Reshaping a nanobody against a bacterial putative endonuclease

The target is a putative endonuclease from bacteria: MEKYYVYLLVSLMDNSWYIGYTSNLDERIIQHNSGRTITTSKKMPWEILYYEVSFTKQDAIAREKYLKSGMGRRYLKNRLKNQLDF

The starting nanobody, numbered sequentially along its chain, is: QVQLVEYGGGSVQAGGYLRLSCVASGSISSFTALGWYRQAPGKERELVASIQSNGKTNYADSVKGRFTISRDNAKNTVYLQMNSLKPEDTAVYYCAAFTLGPDRQRYWGQGTQVTVSS

The two are predicted to dock like this:
């Protein structure tokens, strides 16, 4: 059974967000923290804050697009409010 | 469960130096990132320095060139060497450990006071 993860990372340096998708969540987080991904290398380290699982790539891609939108960001802030209030 | 205990805090004159240590009750090699945070009165806690298991370090701009994070896995200890201290560095300093991955574990020390007088 193939799994596709749509995930949210938070920068421990400045609390900025990064949203992506992957079939291998552990490996992708290591890659973001390796300094080899241009968009995330300046704000390492990154910690996972949230993820969702889809069983088709197409659904993961569609979900990633939604979560990157203004409506998606509002959805995540509301869903994660207790986690974001450290 | 891992416990973290900070040592080495105290009072020092501006221009001086201190070395903080953080001793863990378990192996620090099991964490993907170790770090030092600080919190001054009335301010938010901020990450000062981090060191990852792969050796990468990151520093807040305010401490670059003055502070150095390092670790000794054999002693289960992470260090913060603080040079050229300024009154603005006055804060409670906290050690932290993170797995960063989907298991998402965070551990915090109790904090140690650093006071830098002019």
């Amino acid at each position: 059974m193939e799994k596709y993860y749509v995930y949210l990372l938070v920068s421990l340096m400045d609390n900025s967000w990064y949203i992506g998708y992957t079939s291998n969540l552990d490996e992708r987080i290591i890659q973001h923290n390796s300094g080899r991904t241009i968009t995330t290398s300046k704000k390492m380290p990154w910690e996972i804050l949230y993820y969702e699982v889809s069983f088709t790539k197409q659904d993961a891609i569609a979900r990633e697009k939604y979560l990157k939108s203004g409506m998606g960001r509002r959805y995540l802030k509301n869903r994660l409010k207790n986690q974001l209030d450290f | 469960q891992v416990q973290l205990v900070e040592y080495g805090g105290g009072s020092v004159q501006a221009g001086g130096y201190l070395r903080l240590s953080c001793v863990a009750s378990g192996s620090i090699s099991s964490f993907t990132a170790l770090g030092w945070y600080r919190q001054a009165p009335g301010k938010e806690r901020e990450l000062v320095a981090s060191i990852q298991s792969n050796g990468k370090t990151n520093y807040a701009d305010s401490v670059k060139g003055r502070f150095t994070i390092s670790r000794d896995n054999a002693k289960n200890t992470v260090y913060l060497q603080m040079n050229s201290l300024k009154p603005e560095d006055t804060a409670v300093y906290y050690c932290a450990a993170f797995t960063l991955g989907p298991d998402r574990q965070r551990y915090w020390g109790q904090g140690t006071q650093v006071t830098v007088s002019s």

Every structure and every effect on binding here is computed, not measured in an experiment.

In the binder, N58 rests on target M44, L100 on P45 and E47, and G101 grazes I29 and I48, while R106 forms a salt bridge with E47 and touches F86. Do the swaps N58->W, L100->H, G101->L and R106->Y make it stick better? No, predicted binding is far worse. No reliable pose emerges, so the cause is uncertain, though added bulk may crowd the interface.

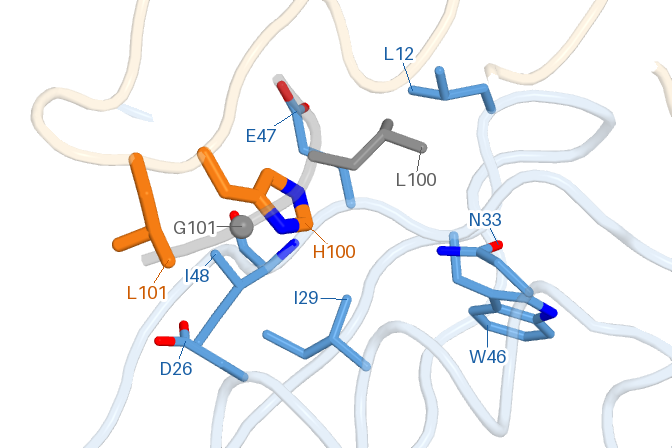
L100->H and G101->L overlaid on the starting pose near target I29, E47 and I48, with old side chains gray, new ones orange and target residues blue. The close-ups each come from a single predicted structure, whose polar contacts are dashed; some don't hold up in repeat predictions, and the text doesn't count them.

Binder P102 lies against target L25, D26 and I29, and both R104 and R106 form salt bridges with E47. If P102->A, R104->K and R106->H are introduced, does binding go down? Yes, it is predicted to drop sharply. The complex cannot be modelled convincingly; alanine offers less surface, and mostly neutral histidine may be a poor partner for glutamate.

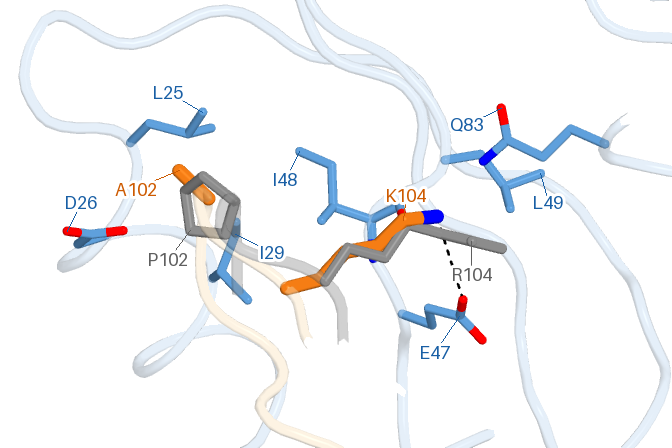
R104->K and P102->A beside target L25, D26, I29 and E47.

Binder N54 brushes target N33 and S34, while L100 and R104 both lie against E47 and hydrogen-bond to the I48 backbone. Is the binder improved by N54->Q, L100->F and R104->H? It appears not; predicted binding worsens greatly. There is no trustworthy pose, but disturbing both CDR3 anchors on this target strand is a plausible cause.

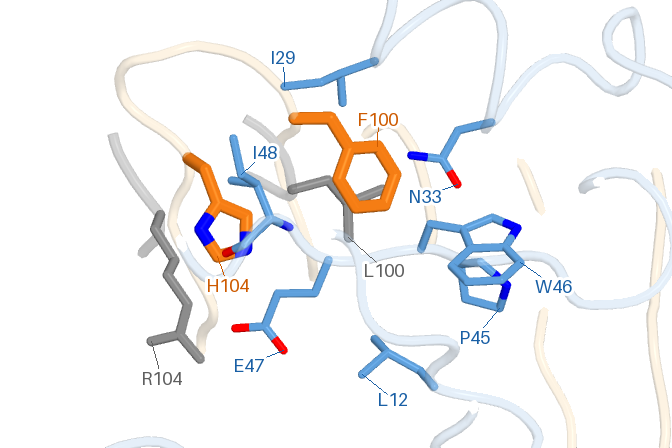
L100->F and R104->H near target P45, E47 and I48.

Is N54->D with F98->L and L100->F a gain, a loss or a wash, given that binder F98 touches target L12 and the other two sit as before? A large predicted loss, with no dependable pose. L100->F recurs from the previous trial, suggesting that a ring fits poorly there, though neither trial isolates it.

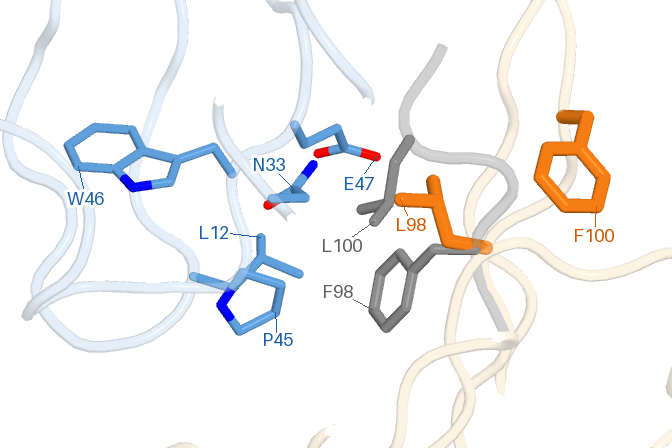
L100->F and F98->L overlaid on the starting pose near target L12, P45 and E47.

Binder S50 touches target P45, Y59 skims M13, T99 has no steady partner, and P102 meets L25, D26 and I29. What happens with S50->T, Y59->W, T99->L and P102->I? Predicted binding rises greatly, making this the current lead. I102 keeps L25 and D26 and trades I29 for Y51, while T50, W59 and L99 behave like their predecessors. Binder Q52 gains P45, and N58 gains M13 and a hydrogen bond to the K42 backbone. Isoleucine may suit the partly hydrophobic patch, but the credit belongs to the group.

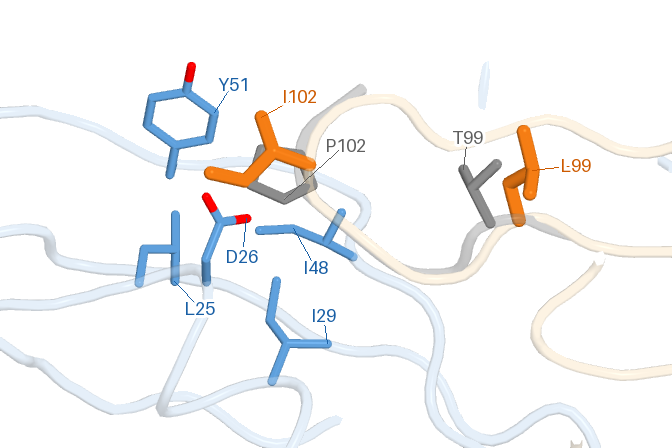
P102->I and T99->L with target L25, D26, I29 and Y51.

In the current lead, T50 touches target P45, N58 hydrogen-bonds to the K42 and M44 backbone, G101 grazes I29 and I48, and R106 pairs with E47. With T50->P, N58->F, G101->D and R106->H, does the binder become less sticky? Yes, far less in the prediction, which finds no settled pose. Proline may distort the binder's strand, and phenylalanine cannot supply asparagine's side-chain hydrogen bonds.

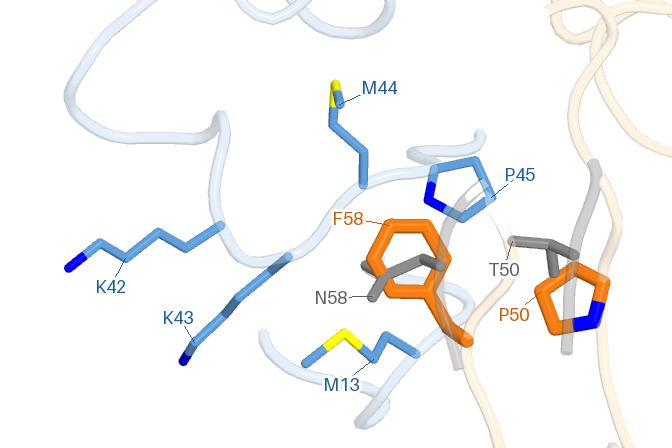
N58->F and T50->P near target M13, K42, M44 and P45.

Binder K56 lies along target S34 and M44. Does K56->Q make the binder stick better? No, predicted binding is worse. Q56 only skims M44, and although binder A33 and L100 pick up P45, the hydrogen bonds from Q52 to N33 and N58 to K42 disappear. Lysine's reach or charge may help seat CDR2.

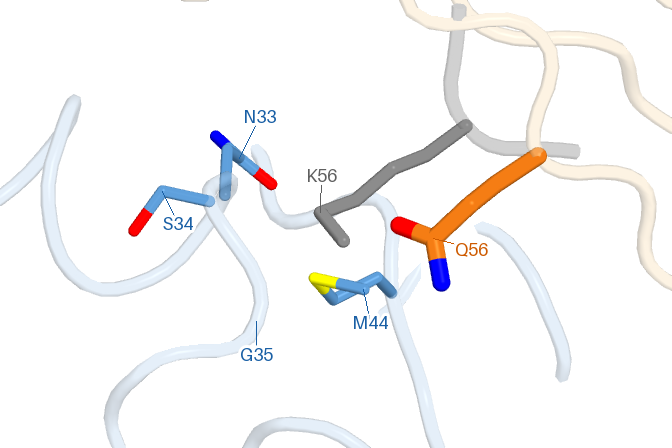
K56->Q beside target S34 and M44.

Binder R106 both presses against target E47 and forms a salt bridge with it. Does binding go down with R106->K? Yes, the model has it dropping. K106 retains the bridge but not the packing, and binder Q52 and K56 lose their hold on N33 and S34. Arginine's broad tip seems useful in this setting.

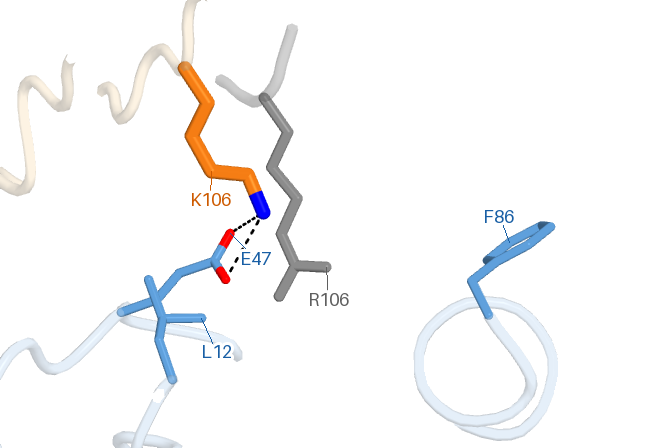
R106->K with target L12, E47 and F86.

Binder Q52 hydrogen-bonds to the target's N33 backbone and touches P45, K56 meets S34 and M44, and R106 pairs with E47. Is the binder improved by Q52->M, K56->R and R106->N? It appears not; computed binding worsens. M52 rests on N33 and P45, R56 on G35 and M44, and N106 makes just a hydrogen bond to E47. The lost charge pair could be responsible, but the effects are entangled.

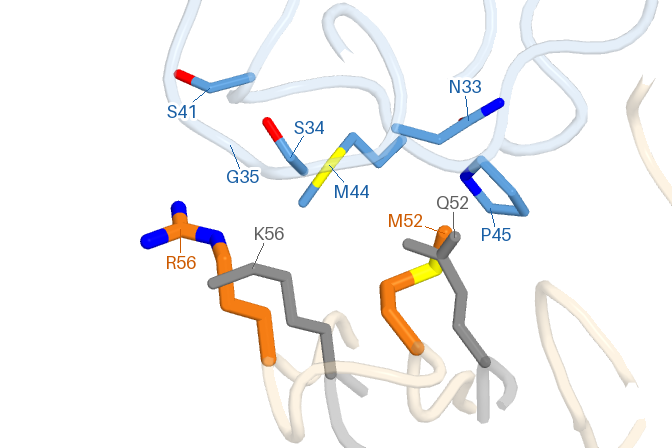
K56->R and Q52->M near target N33, G35, M44 and P45.

Binder N54 makes only glancing contact with target N33 and S34. Is N54->Q a gain, a loss or a wash? A predicted loss. Q54 is equally peripheral, yet binder Q52 and N58 lose their hydrogen bonds to N33 and K42, and K56 leaves S34. The longer side chain may nudge the whole loop.

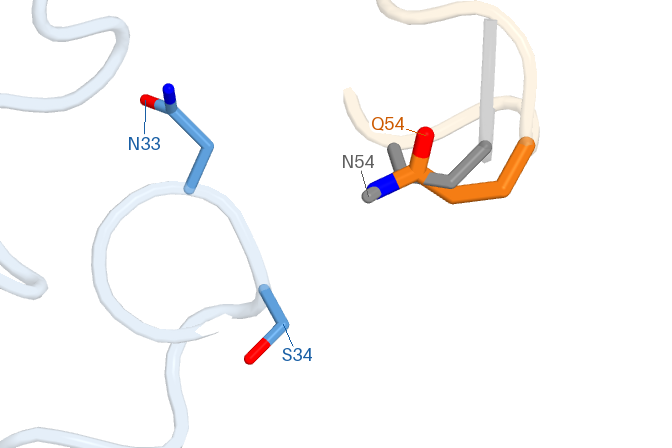
N54->Q beside target N33 and S34.

Binder N58 holds the target's K42 and M44 backbone, W59 skims M13, F98 touches L12, and R104 pairs with E47. What happens with N58->R, W59->R, F98->Y and R104->Q? Binding likely falls a long way, and no credible pose remains. New positive charges near target K42 and K43 may be unwelcome.

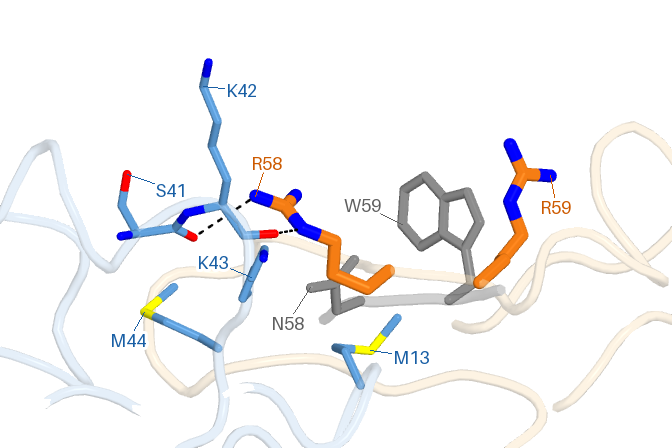
N58->R and W59->R near target M13, K42, K43 and M44.

Binder Q52 and N58 hydrogen-bond to the target's backbone, L100 rests on E47, and Q105 just reaches it. Do Q52->L, N58->F, L100->E and Q105->K make the binder less sticky? Yes, predicted binding is much weaker, with the pose unresolved. E100 could repel E47, and N58's hydrogen-bonding amide is again removed.

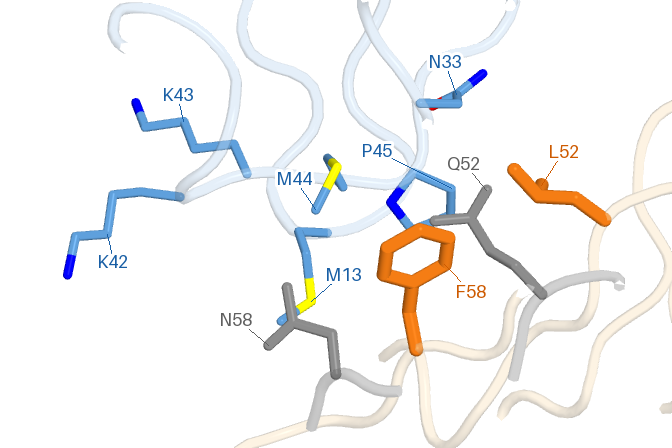
N58->F and Q52->L near target N33, K42, M44 and P45.

Binder R104 lies on target E47 and I48, pairing with the former's charge and hydrogen-bonding to the latter's backbone. Does R104->K help the binder stick? No, modelled binding is worse. K104 keeps all these interactions, so local contacts do not explain the result; farther away, binder Q52, K56 and N58 each lose a contact.

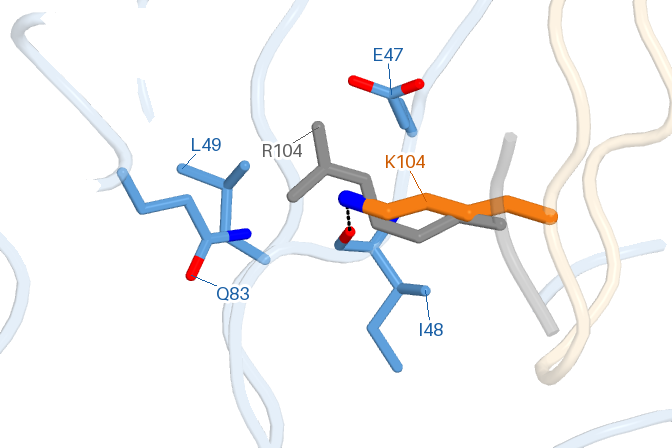
R104->K with target E47 and I48.

Binder Q52 touches target P45 and hydrogen-bonds to the N33 backbone. If Q52->M is introduced alone, does binding go down? No, it is predicted to go up, and this becomes the current lead. M52 spreads across N33, M44 and P45, while binder A33 and L47 also reach P45. Flexible, nonpolar methionine apparently gains more than the hydrogen bond was worth, which points to its companion swaps for the earlier setback.

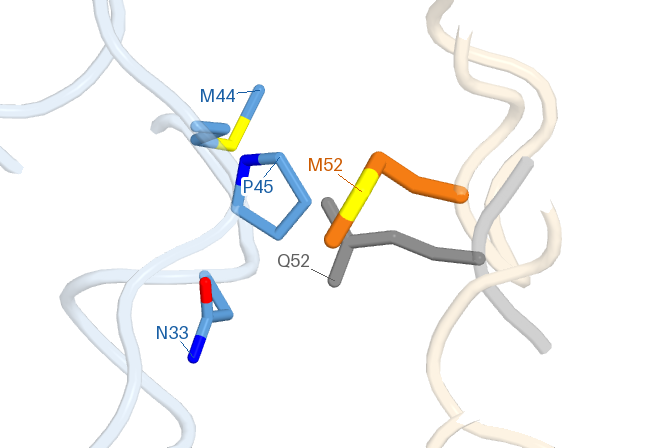
Q52->M beside target N33, M44 and P45.

Binder T50 touches target P45, K56 touches M44, G101 grazes D26, I29 and I48, and R104 pairs with E47. Is the binder improved by T50->L, K56->L, G101->A and R104->N? It appears not; predicted binding worsens. The leucines keep their partners, A101 stays marginal, and N104 hydrogen-bonds to the I48 backbone but gives up the salt bridge and I48 packing. Binder L47 loses L12 and P45, and M52 loses N33, suggesting a looser fit.

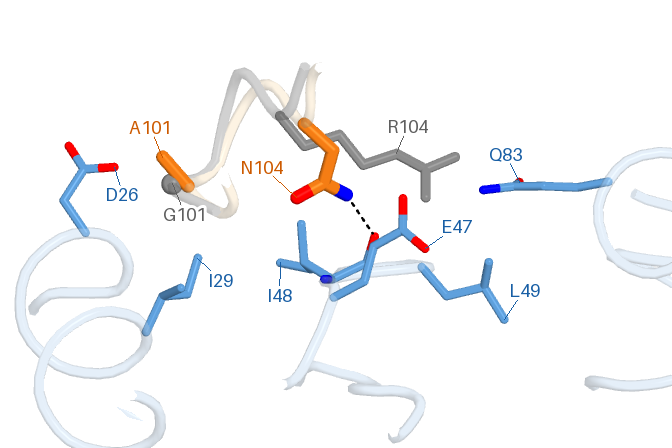
R104->N and G101->A near target I29, E47 and I48.

Binder N54 now hydrogen-bonds to the target's S34 backbone, R104 lies on E47 and I48, and both arginines, R104 and R106, pair with E47. Are N54->G, R104->I and R106->K a gain, a loss or a wash? A predicted gain, giving a new current lead. G54 has no steady contact, I104 covers E47 and I48, and K106 keeps the salt bridge. Binder T32 gains N33, and K56 hydrogen-bonds to the G35 backbone. Since R106->K alone lost ground, context seems to matter: glycine may relax CDR2, or isoleucine may make one charged partner enough for E47.

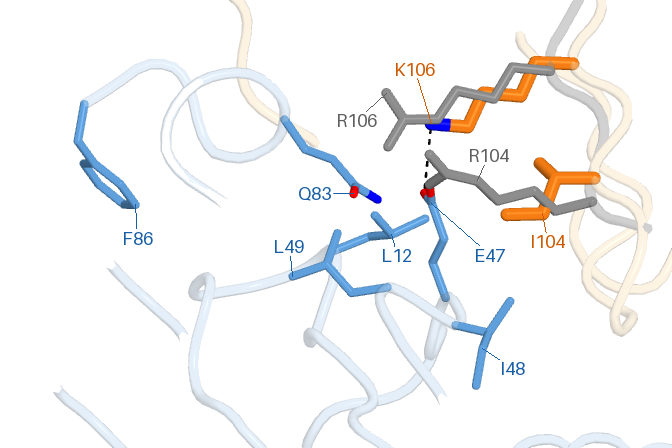
R104->I and R106->K with target E47 and I48.

Binder A33 touches target P45, K56 holds G35 and M44, and I104 covers E47 and I48. What happens with A33->G, K56->R and I104->L? Binding likely drops steeply, and the model settles on no clear pose. These conservative-looking swaps remove a methyl group and reshape other contacts, so precise fit may matter.

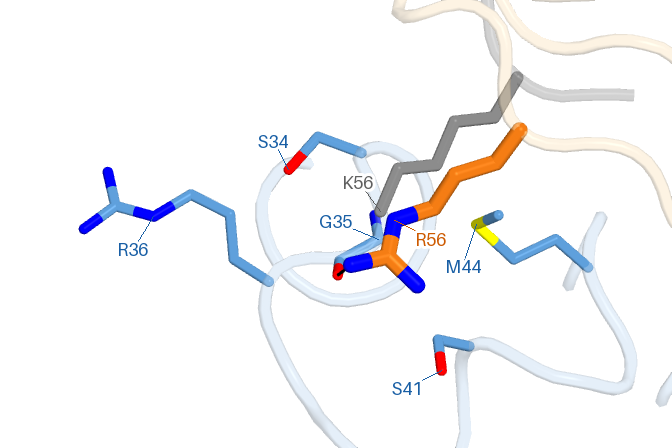
K56->R near target S34, G35 and M44.

Binder M52 spans target N33, M44 and P45, K56 holds G35, G101 grazes I29 and I48, and K106 pairs with E47. With M52->L, K56->Q, G101->Y and K106->N, does the binder become less sticky? Yes, much less by prediction, with no reliable pose. K56->Q already hurt alone, and losing the salt bridge or crowding position 101 may add to the damage.

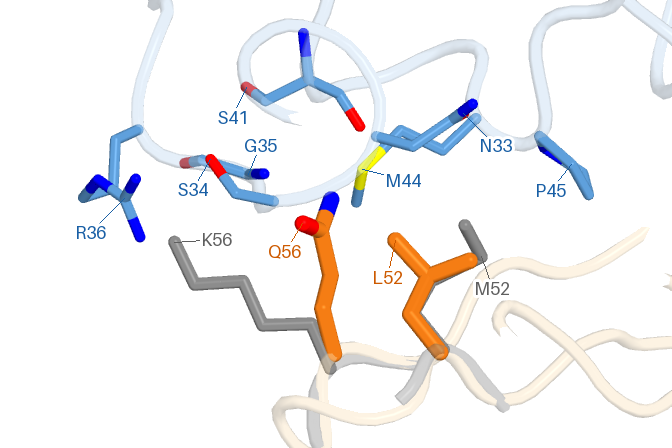
M52->L and K56->Q overlaid on the lead's pose near target N33, G35, M44 and P45.

The best design carries S50->T, Q52->M, N54->G, Y59->W, T99->L, P102->I, R104->I and R106->K. It has a confidently modelled interface and is predicted to bind far better than the start: QVQLVEYGGGSVQAGGYLRLSCVASGSISSFTALGWYRQAPGKERELVATIMSGGKTNWADSVKGRFTISRDNAKNTVYLQMNSLKPEDTAVYYCAAFLLGIDIQKYWGQGTQVTVSS

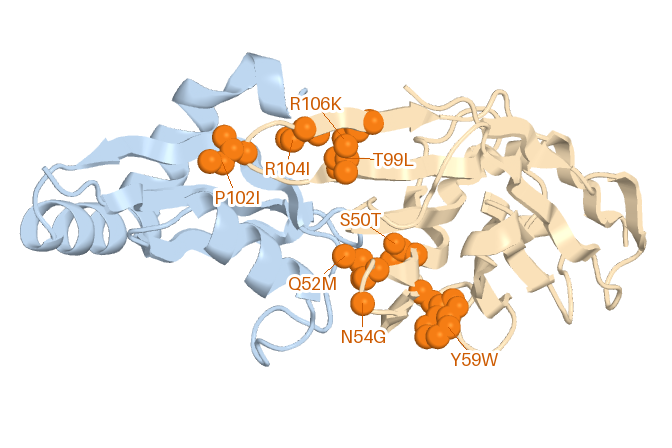
The final complex, with the target pale blue, the binder pale orange and side chains that differ from the start as orange spheres.

For this target, the predictions favor nonpolar cover over L12, M13, M44 and P45, supplied by binder A33, L47, M52 and F98 with help from T50. Methionine at 52 is the one gain shown in isolation. They also favor polar side chains that reach the target's loop backbone: K56 for G35, and N58 for K42 and M44. In CDR3, they favor aliphatic residues, with I102 against target L25, D26 and Y51 and with L100 and I104 along the E47 strand, plus a positive charge at 106 to pair with E47.

The predictions disfavor glutamine at binder 54 or 56, and lone arginine-to-lysine swaps at 104 or 106. On weaker evidence, drawn only from combined swaps, they also argue against bulky residues at 58, rings or an acid at 100, replacing G101, and removing the charge at 106.